Designing an antibody Fv against an EsaB/YukD family protein

The target, an EsaB/YukD family protein from Lachnospiraceae: MILVDIYIPSVDKNYDFQVNENISVDNLTMEISEMIGNETKSGKIRETEDFMLCSLDQNKVLKKYNTLKDCGIKNGSRLMLV

The starting Fv, with heavy (HC) and light (LC) chains each numbered sequentially: VH: QVQLQESGPGLVKPSETLSLTCTVSGGSISDDKYYWGWIRQPPGKGLEWIGSIYYRGRTYYNPSLKSRVTISVDTSKNQFSLKMNSMTAADTAVYYCARLRPPSIMKRPDDDDDHFHYWGQGTLVTVSS VL: QSALTQPPSVSGAPGQRVAISCTGSSANIGAGFSVHWYQQLPRTAPKLLIYGNDKRASGVPDRFSGSQSGTSASLVITGLQPEDEADYFCQSLDSTDRAEVFGTGTKVTVL

A model of the two together, with the target as the first chain:
């Protein structure tokens, strides 16, 4: 498990998550999108394929089917979901 | 304390639609921590997840059942419902409603560890001509 | 994978240790989704026993423990008691459509 900070511009919030670093970017974005829909009471979330997970530290979009570990994501990494 | 109770017919004819309702008491369906689910168990067999709904209407369905299942919520009645079309003898089972927190891959550091799952008593639905 | 694989039955004498395996795939347990365990006594609804791989639900004795490694999980009962005779089911989440997946179930018999 690693601790990551994820900024989500659509709700203008930062979140700290403990995540398994062996998860794919795709699975993480899906679970985040579910959480946003539940918390913000929007009742609707975008499909996973519409989201991009970006590293603010590496200044790049993370590859959808790579793990966080393959992408070099570590404790304290700063991410953004757009 | 949260309690769940299934209601609906115990006998359904082949090709007809099953309609079940789960009434929630001692708590609110509007709790944003939980999903409200339907699970079934054929006599002497294992558990099969049918689907789940968040109170604002977002649903997740078992891919093998998705084409004939609809789950809905009525927050004004504190109820959620299952409709399953085209029933066959293979659909004979005990049907449970439940308040669940599904397995996940992430957790907030400040999240509480409250994982109370509540299940209804179950209702036997027999599909017979 | 439409179900996680469990042995159909395990047995032990009172006081012994039994272990129940739960085998998934890279699309569920191996993708990092946690495992829940349920106990089902005869003619009753299932009850949450273990959640998040290894955390005991409220009121569950410490002789129940869970673990996860790779694509599999395990439930261990130490100091087996007559009241532990029940069916046990694991559950995880599959990355395909975020489907909840139960194990095939294991009957524990106390000799």
């Amino acid at each position: 498990m690693i601790l990551v900070d994820i900024y989500i511009p659509s709700v203008d919030k930062n979140y700290d998550f403990q995540v398994n670093e062996n998860i794919s970017v795709d699975n993480l974005t899906m679970e985040i999108s579910e959480m946003i829909g539940n918390e913000t009471k929007s009742g609707k979330i975008r499909e996973t394929e519409d989201f991009m997970l970006c590293s603010l530290d590496q200044n790049k979009v993370l590859k959808k089917y790579n793990t966080l570990k393959d992408c070099g994501i570590k404790n304290g990494s700063r991410l953004m979901l757009v | 304390q949260v309690q769940l109770q299934e209601s609906g017919p115990g006998l359904v004819k082949p090709s007809e639609t099953l309609s079940l309702t789960c009434t929630v008491s001692g708590g609110s369906i509007s709790d944003d921590k939980y999903y409200w689910g339907w699970i079934r168990q054929p006599p002497g067999k294992g558990l099969e997840w049918i689907g789940s709904i968040y109170y604002r209407g977002r649903t997740y369905y078992n891919p093998s059942l998705k084409s004939r299942v609809t789950i809905s919520v009525d927050t004004s009645k504190n109820q959620f419902s299952l409709k399953m079309n085209s029933m066959t003898a293979a659909d004979t089972a005990v049907y449970y409603c439940a308040r669940l927190r599904p397995p996940s891959i992430m957790k907030r550091p400040d999240d509480d560890d409250d994982h109370f799952h509540y299940w209804g008593q179950g209702t036997l639905v027999t599909v017979s001509s | 994978q439409s179900a996680l694989t469990q042995p159909p039955s395990v047995s032990g004498a009172p006081g012994q240790r039994v272990a129940i395996s739960c085998t998934g795939s890279s699309a569920n347990i191996g993708a990092g989704f946690s495992v829940h365990w349920y106990q089902q006594l005869p003619r009753t609804a299932p009850k949450l026993l273990i959640y998040g791989n290894d955390k005991r639900a409220s009121g569950v004795p410490d002789r129940f423990s869970g673990s996860q490694s790779g694509t599999s999980a395990s439930l261990v009962i130490t100091g087996l008691q007559p009241e532990d005779e029940a069916d046990y089911f694991c559950q995880s989440l599959d990355s395909t459509d975020r489907a909840e997946v139960f194990g095939t179930g294991t009957k524990v018999t106390v000799l």

All structures and outcomes here are computed predictions, not experimental measurements.

1. In the starting design, our first parent, HC Tyr60 rests against target Glu34, while LC Arg98 salt-bridges to Glu34 and touches Glu31. How does HC Y60H/LC R98K affect predicted affinity? It decreases, and no reliable pose emerges. Lysine keeps the charge but lacks arginine's broad hydrogen-bonding head, and histidine is shorter than tyrosine; either could be responsible.

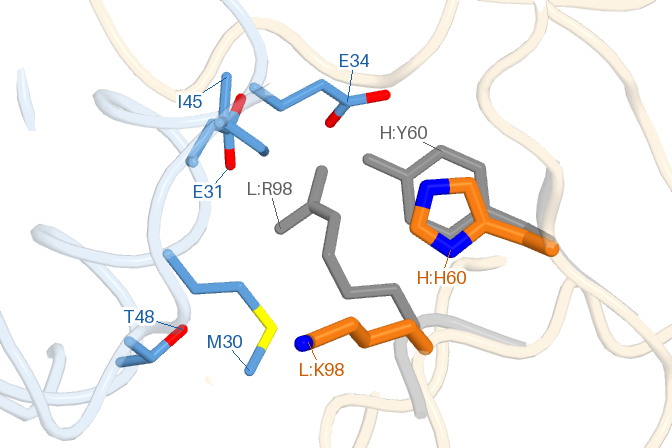
HC Y60H/LC R98K laid onto the parent's pose near target Glu31 and Glu34, with old side chains gray, new ones orange and target residues blue. Dashes in these pictures mark polar contacts in a single prediction; the discussion ignores those that don't recur across predictions.

2. HC Arg56 lies against target Lys41. Gain, loss or no change from HC R56Q? A predicted loss, with the binder's placement uncertain. The old contact does not explain this, though removing a positive charge may be costly against an acidic target.

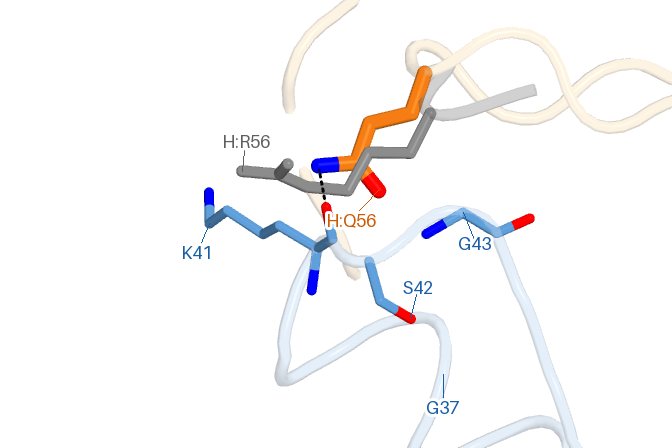
HC R56Q with target Gly37, Lys41, Ser42 and Gly43.

3. Consider LC Arg98 alone, beside the target's helical Glu31 and Glu34. Does LC R98Y leave predicted binding better or worse than the parent's? Worse, and the complex cannot be modelled with confidence. A neutral ring cannot replace the salt bridge to Glu34, which probably accounts for the drop.

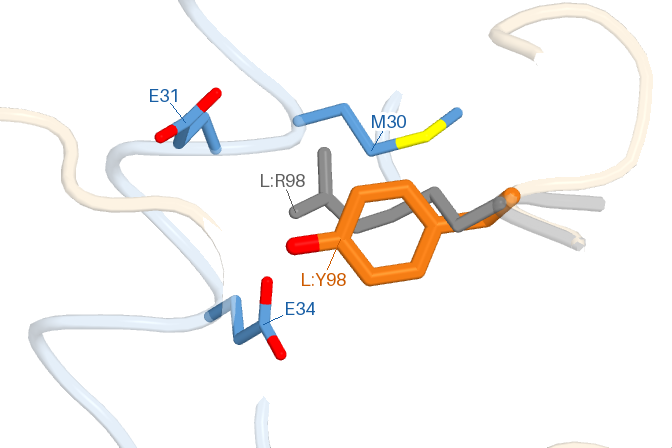
LC R98Y overlaid on the parent's pose, with target Met30, Glu31 and Glu34.

4. HC Tyr35 hydrogen-bonds to target Glu34, and HC Ser104 to Glu31. Is HC Y35F/S104E an improvement or a regression in predicted binding? A regression, with no dependable pose. Phenylalanine lacks the donor hydroxyl, and glutamate would bring a negative charge up to Glu31. Both could hurt, and their effects cannot be separated.

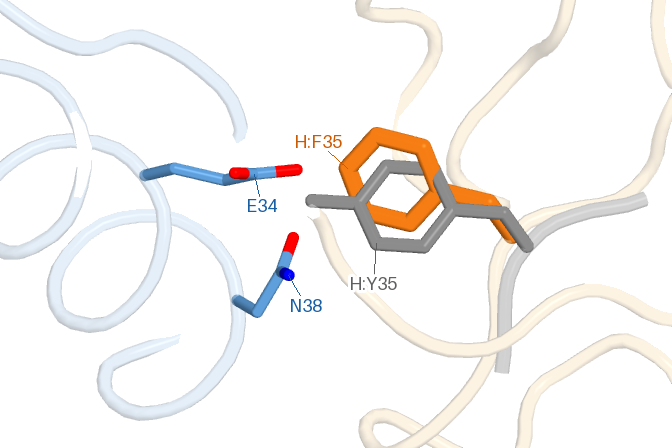
HC Y35F overlaid on the parent's pose, with target Glu34 and Asn38.

5. In CDR-H2, HC Tyr54 leans on target Asn38 and HC Arg56 on Lys41. Weaker or stronger with HC Y54R/R56H? Stronger, by prediction, and this variant becomes the parent. Both new residues hydrogen-bond to Asn38, HC His56 touches Gly43, and HC Arg58 gains a salt bridge to Glu34. The pair plausibly suits this polar helix end while keeping an arginine in the loop, but neither substitution can be credited alone.

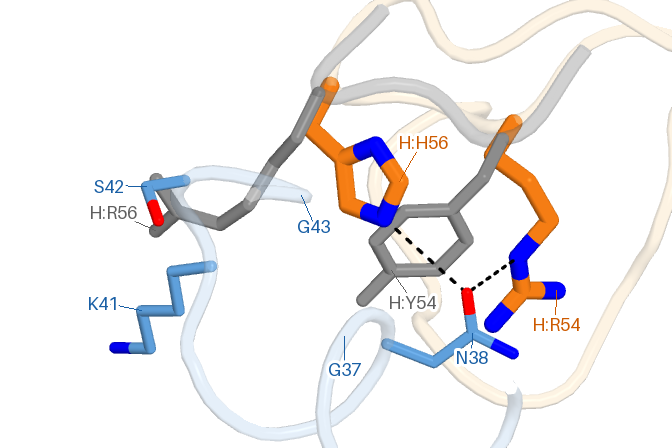
HC Y54R/R56H with target Asn38, Lys41 and Gly43.

6. LC Gly32, in CDR-L1, only grazes target Asn20. Would you call LC G32H better, worse or a tie? Better in the model, so it is carried forward. The histidine lies against the target loop at Asn20, Asn22 and Ile23, and neighboring LC Phe33 gains contact with Met30. A polar ring seems to fill space that glycine leaves empty.

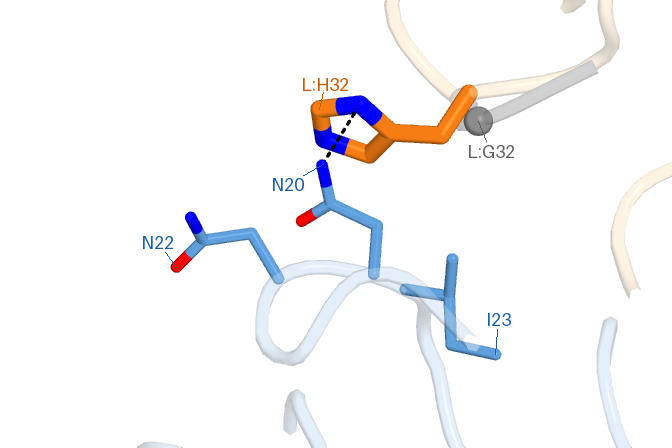
LC G32H with target Asn20, Asn22 and Ile23.

7. HC Tyr60 now both touches target Glu34 and hydrogen-bonds to it. What does HC Y60D do to predicted affinity? It falls sharply, and no credible pose remains. Aspartate loses the ring and the donor hydroxyl, and its charge probably repels Glu34.

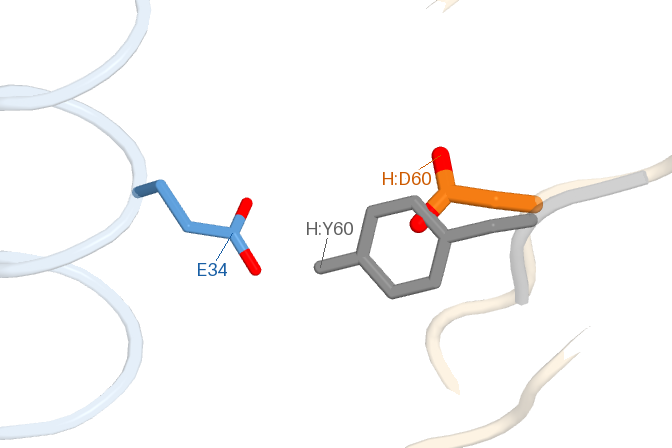
HC Y60D superposed on the parent's pose, with target Glu34.

8. HC Arg108, in CDR-H3, lies across target Tyr15, Phe17 and Met35 and salt-bridges to Glu39; LC Ser95 just brushes Asn27 and Met30. Gain, loss or no change from HC R108D/LC S95G? A large predicted loss, with the pose unresolved. Reversing the charge beside Glu39 is the likelier cause, although the glycine may contribute.

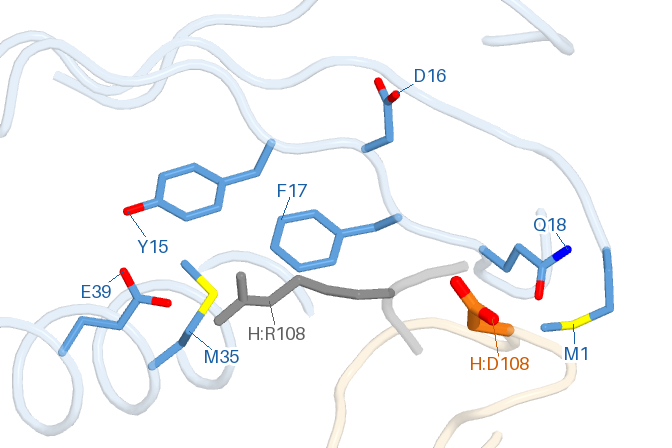
HC R108D superposed on the parent's pose, with target Tyr15, Phe17, Met35 and Glu39.

9. In the current parent, LC Arg98 salt-bridges to both Glu31 and Glu34 of the target and touches Met30. Does LC R98Y leave this parent binding better or worse? Far worse, the prediction says, again without a trustworthy pose. With two salt bridges to forfeit, tyrosine seems even less suited to this acidic spot.

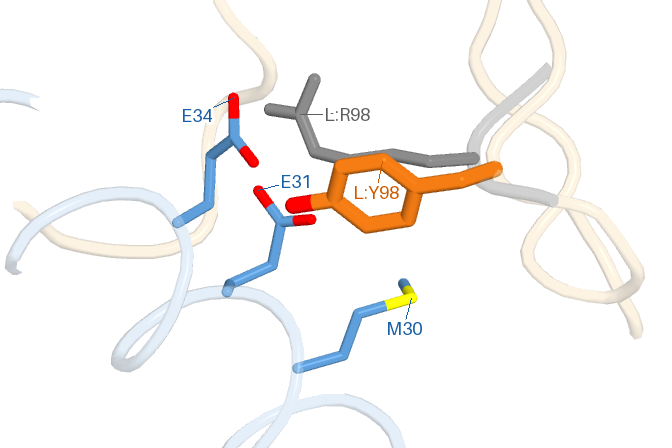
LC R98Y laid onto the parent's pose, with target Met30, Glu31 and Glu34.

10. HC Tyr60 holds target Glu34, while HC Arg108 covers Tyr15, Phe17 and Met35 and pairs with Glu39. Is HC Y60H/R108L an improvement or a regression? A severe predicted regression, with no settled placement. Leucine is hydrophobic but cannot form a salt bridge, and histidine may fall short of Glu34. The blame cannot be divided.

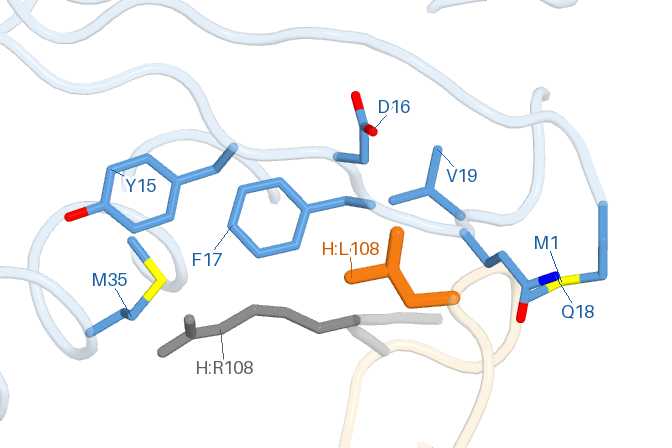
HC R108L laid onto the parent's pose, with target Tyr15, Phe17 and Met35.

11. LC Phe33 sits against target Met30 and Glu31. Weaker or stronger with LC F33I? Much weaker, as modelled. Isoleucine makes no consistent target contact, and two other contacts disappear: HC Ile105 with Ile23, and HC Pro109 with Asp16. The flat ring may both reach the helix and help seat CDR-H3.

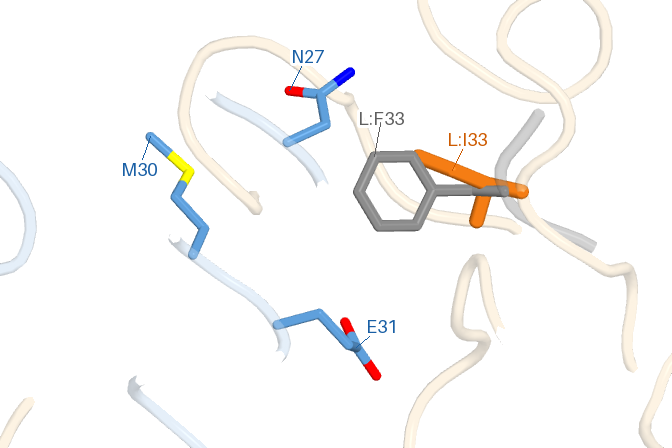
LC F33I with target Asn27, Met30 and Glu31.

12. HC Pro109 touches Leu3 and Asp16 on the target's strands. Better, worse or a tie for HC P109L? The prediction is better, and this variant becomes the parent. Leucine keeps both contacts, adds Gln18 and forms a backbone-to-backbone hydrogen bond with Asp16. Unlike proline, it has a backbone NH and more conformational freedom, which probably helps the loop pair with the strand.

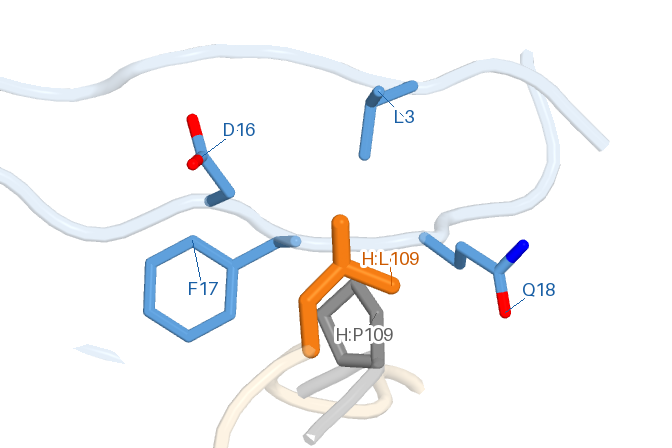
HC P109L with target Leu3, Asp16 and Gln18.

13. HC Tyr35 now scarcely reaches target Asn38, and the backbone of HC Lys107 hydrogen-bonds to that of Gln18. How does HC Y35K/K107Y affect predicted affinity? It drops steeply, leaving no reliable pose. The contacts say little about why, since one is marginal and the other needs no particular side chain. HC Tyr35 might support the binder's own loops.

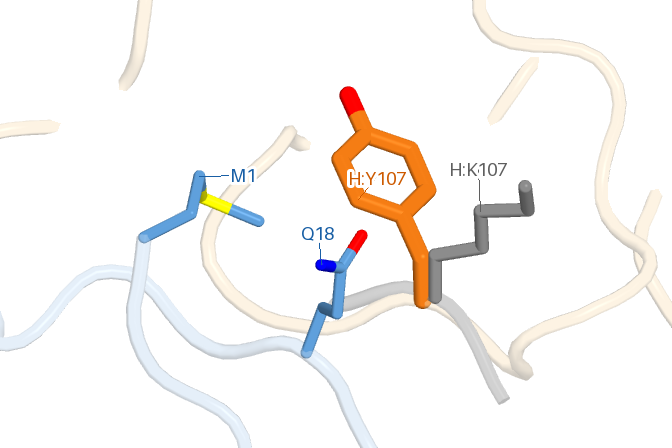
HC K107Y with target Met1 and Gln18.

14. HC Met106 nestles among target Phe17, Glu31, Ile32 and Met35, while HC Tyr35 skims Asn38. Gain, loss or no change from HC Y35K/M106I? A heavy predicted loss, with the docking uncertain. Branched isoleucine may fit between strand and helix less well than flexible methionine, but the lysine could also be responsible.

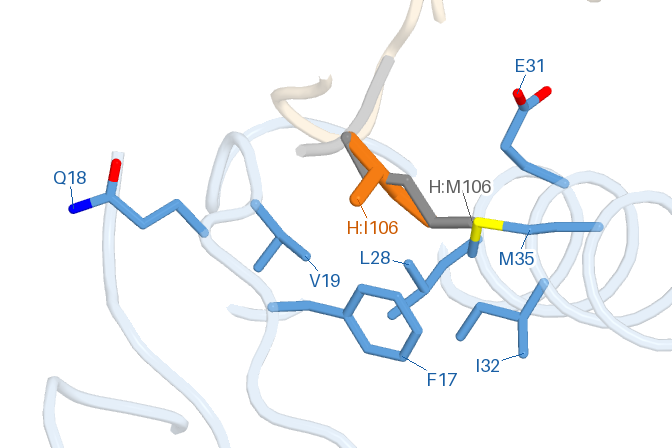
HC M106I with target Phe17, Glu31, Ile32 and Met35.

15. Now take HC Met106, in that pocket, together with HC Lys107, backbone-bonded to target Gln18. Does HC M106I/K107Y leave predicted binding better or worse? Much worse. The isoleucine touches Phe17, Val19 and Glu31 but loses Ile32 and Met35, while the tyrosine keeps the backbone bond and reaches Met1. A poorly filled pocket is a plausible cause, though this pair alone cannot establish it.

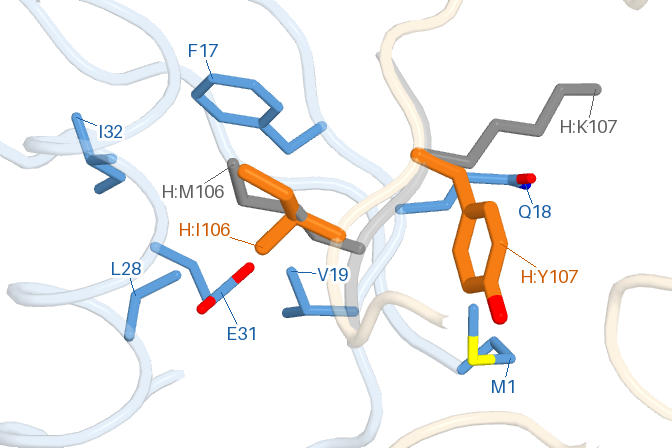
HC M106I/K107Y with target Met1, Phe17, Gln18, Val19 and Glu31.

16. HC Tyr35 is barely in contact with target Asn38, whereas LC Phe33 rests on Met30 and Glu31. Is HC Y35M/LC F33L an improvement or a regression? A major predicted regression, without a convincing pose. Leucine, like isoleucine earlier, may be a poor stand-in for the LC ring, although the methionine's share is unknown.

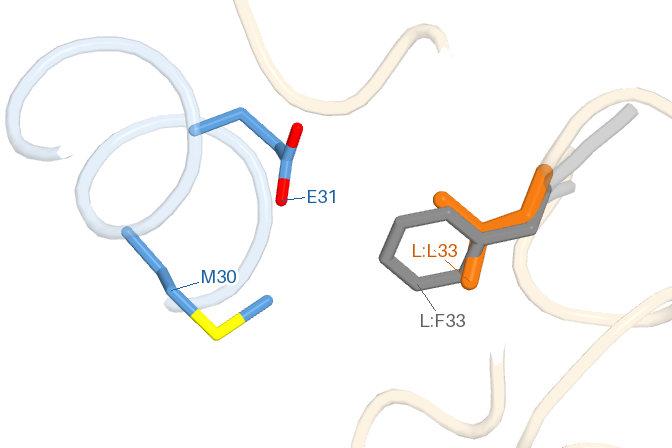
LC F33L overlaid on the parent's pose, with target Met30 and Glu31.

17. HC Lys107 meets target Gln18 through its backbone. Weaker or stronger with HC K107Y alone? Predicted weaker. The backbone bond survives and the ring adds contact with Met1, so the contacts do not explain the decline; the lost positive charge may matter. The drop is smaller than with HC M106I/K107Y, suggesting that the isoleucine carries its own cost.

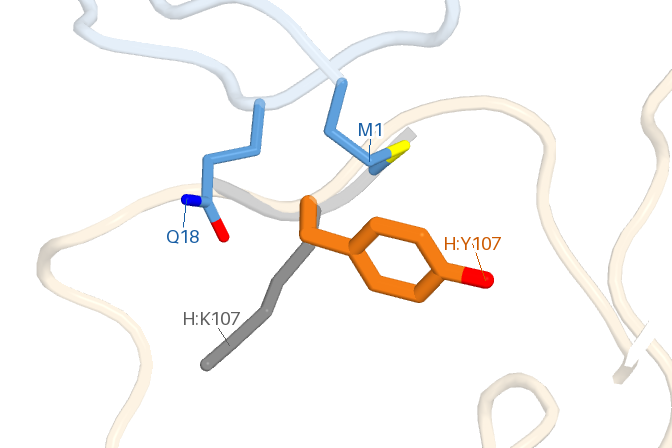
HC K107Y beside target Met1 and Gln18.

The best design is variant 12, which combines HC Y54R/R56H/P109L with LC G32H. It has a confidently modelled interface and is predicted to bind far better than the starting Fv.

Its sequence: VH: QVQLQESGPGLVKPSETLSLTCTVSGGSISDDKYYWGWIRQPPGKGLEWIGSIRYHGRTYYNPSLKSRVTISVDTSKNQFSLKMNSMTAADTAVYYCARLRPPSIMKRLDDDDDHFHYWGQGTLVTVSS VL: QSALTQPPSVSGAPGQRVAISCTGSSANIGAHFSVHWYQQLPRTAPKLLIYGNDKRASGVPDRFSGSQSGTSASLVITGLQPEDEADYFCQSLDSTDRAEVFGTGTKVTVL

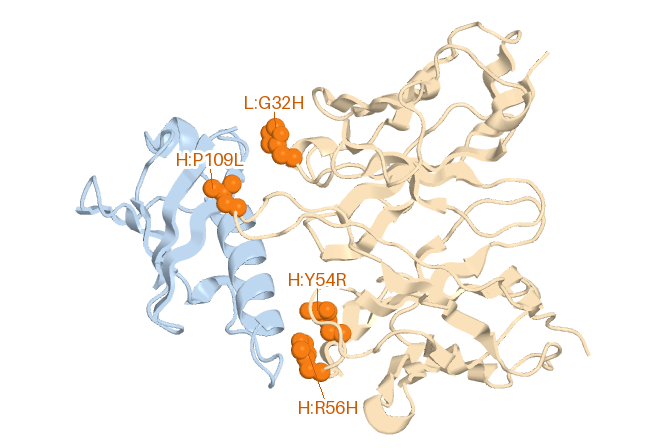
The final complex, with the target pale blue, the binder pale orange and side chains that differ from the start as orange spheres.

What does this target want from a binder? Along its acidic helix, the predictions favor positive charges and hydrogen-bond donors: LC Arg98 for Glu31 and Glu34, HC Arg58 and Tyr60 for Glu34, and HC Arg108 for Glu39. At Asn38 they favor the polar pair of HC Arg54 and His56.

Between helix and strand, they favor flexible, hydrophobic HC Met106 reaching Phe17, Ile32 and Met35, with HC Ile105 alongside on Ile23. The target's strand takes backbone hydrogen bonds from HC Lys107 at Gln18 and HC Leu109 at Asp16, where leucine fares better than proline. Rings suit the two CDR-L1 positions: LC His32 against Asn20, Asn22 and Ile23, and LC Phe33 against Met30 and Glu31.

The predictions disfavor acidic residues facing the target's glutamates, loss of the salt-bridging arginines, aliphatic replacements for LC Phe33, isoleucine at HC 106 and tyrosine at HC 107, despite its extra contact. HC Tyr35 is safest kept, since every variant that alters it fares worse, though it is never changed alone.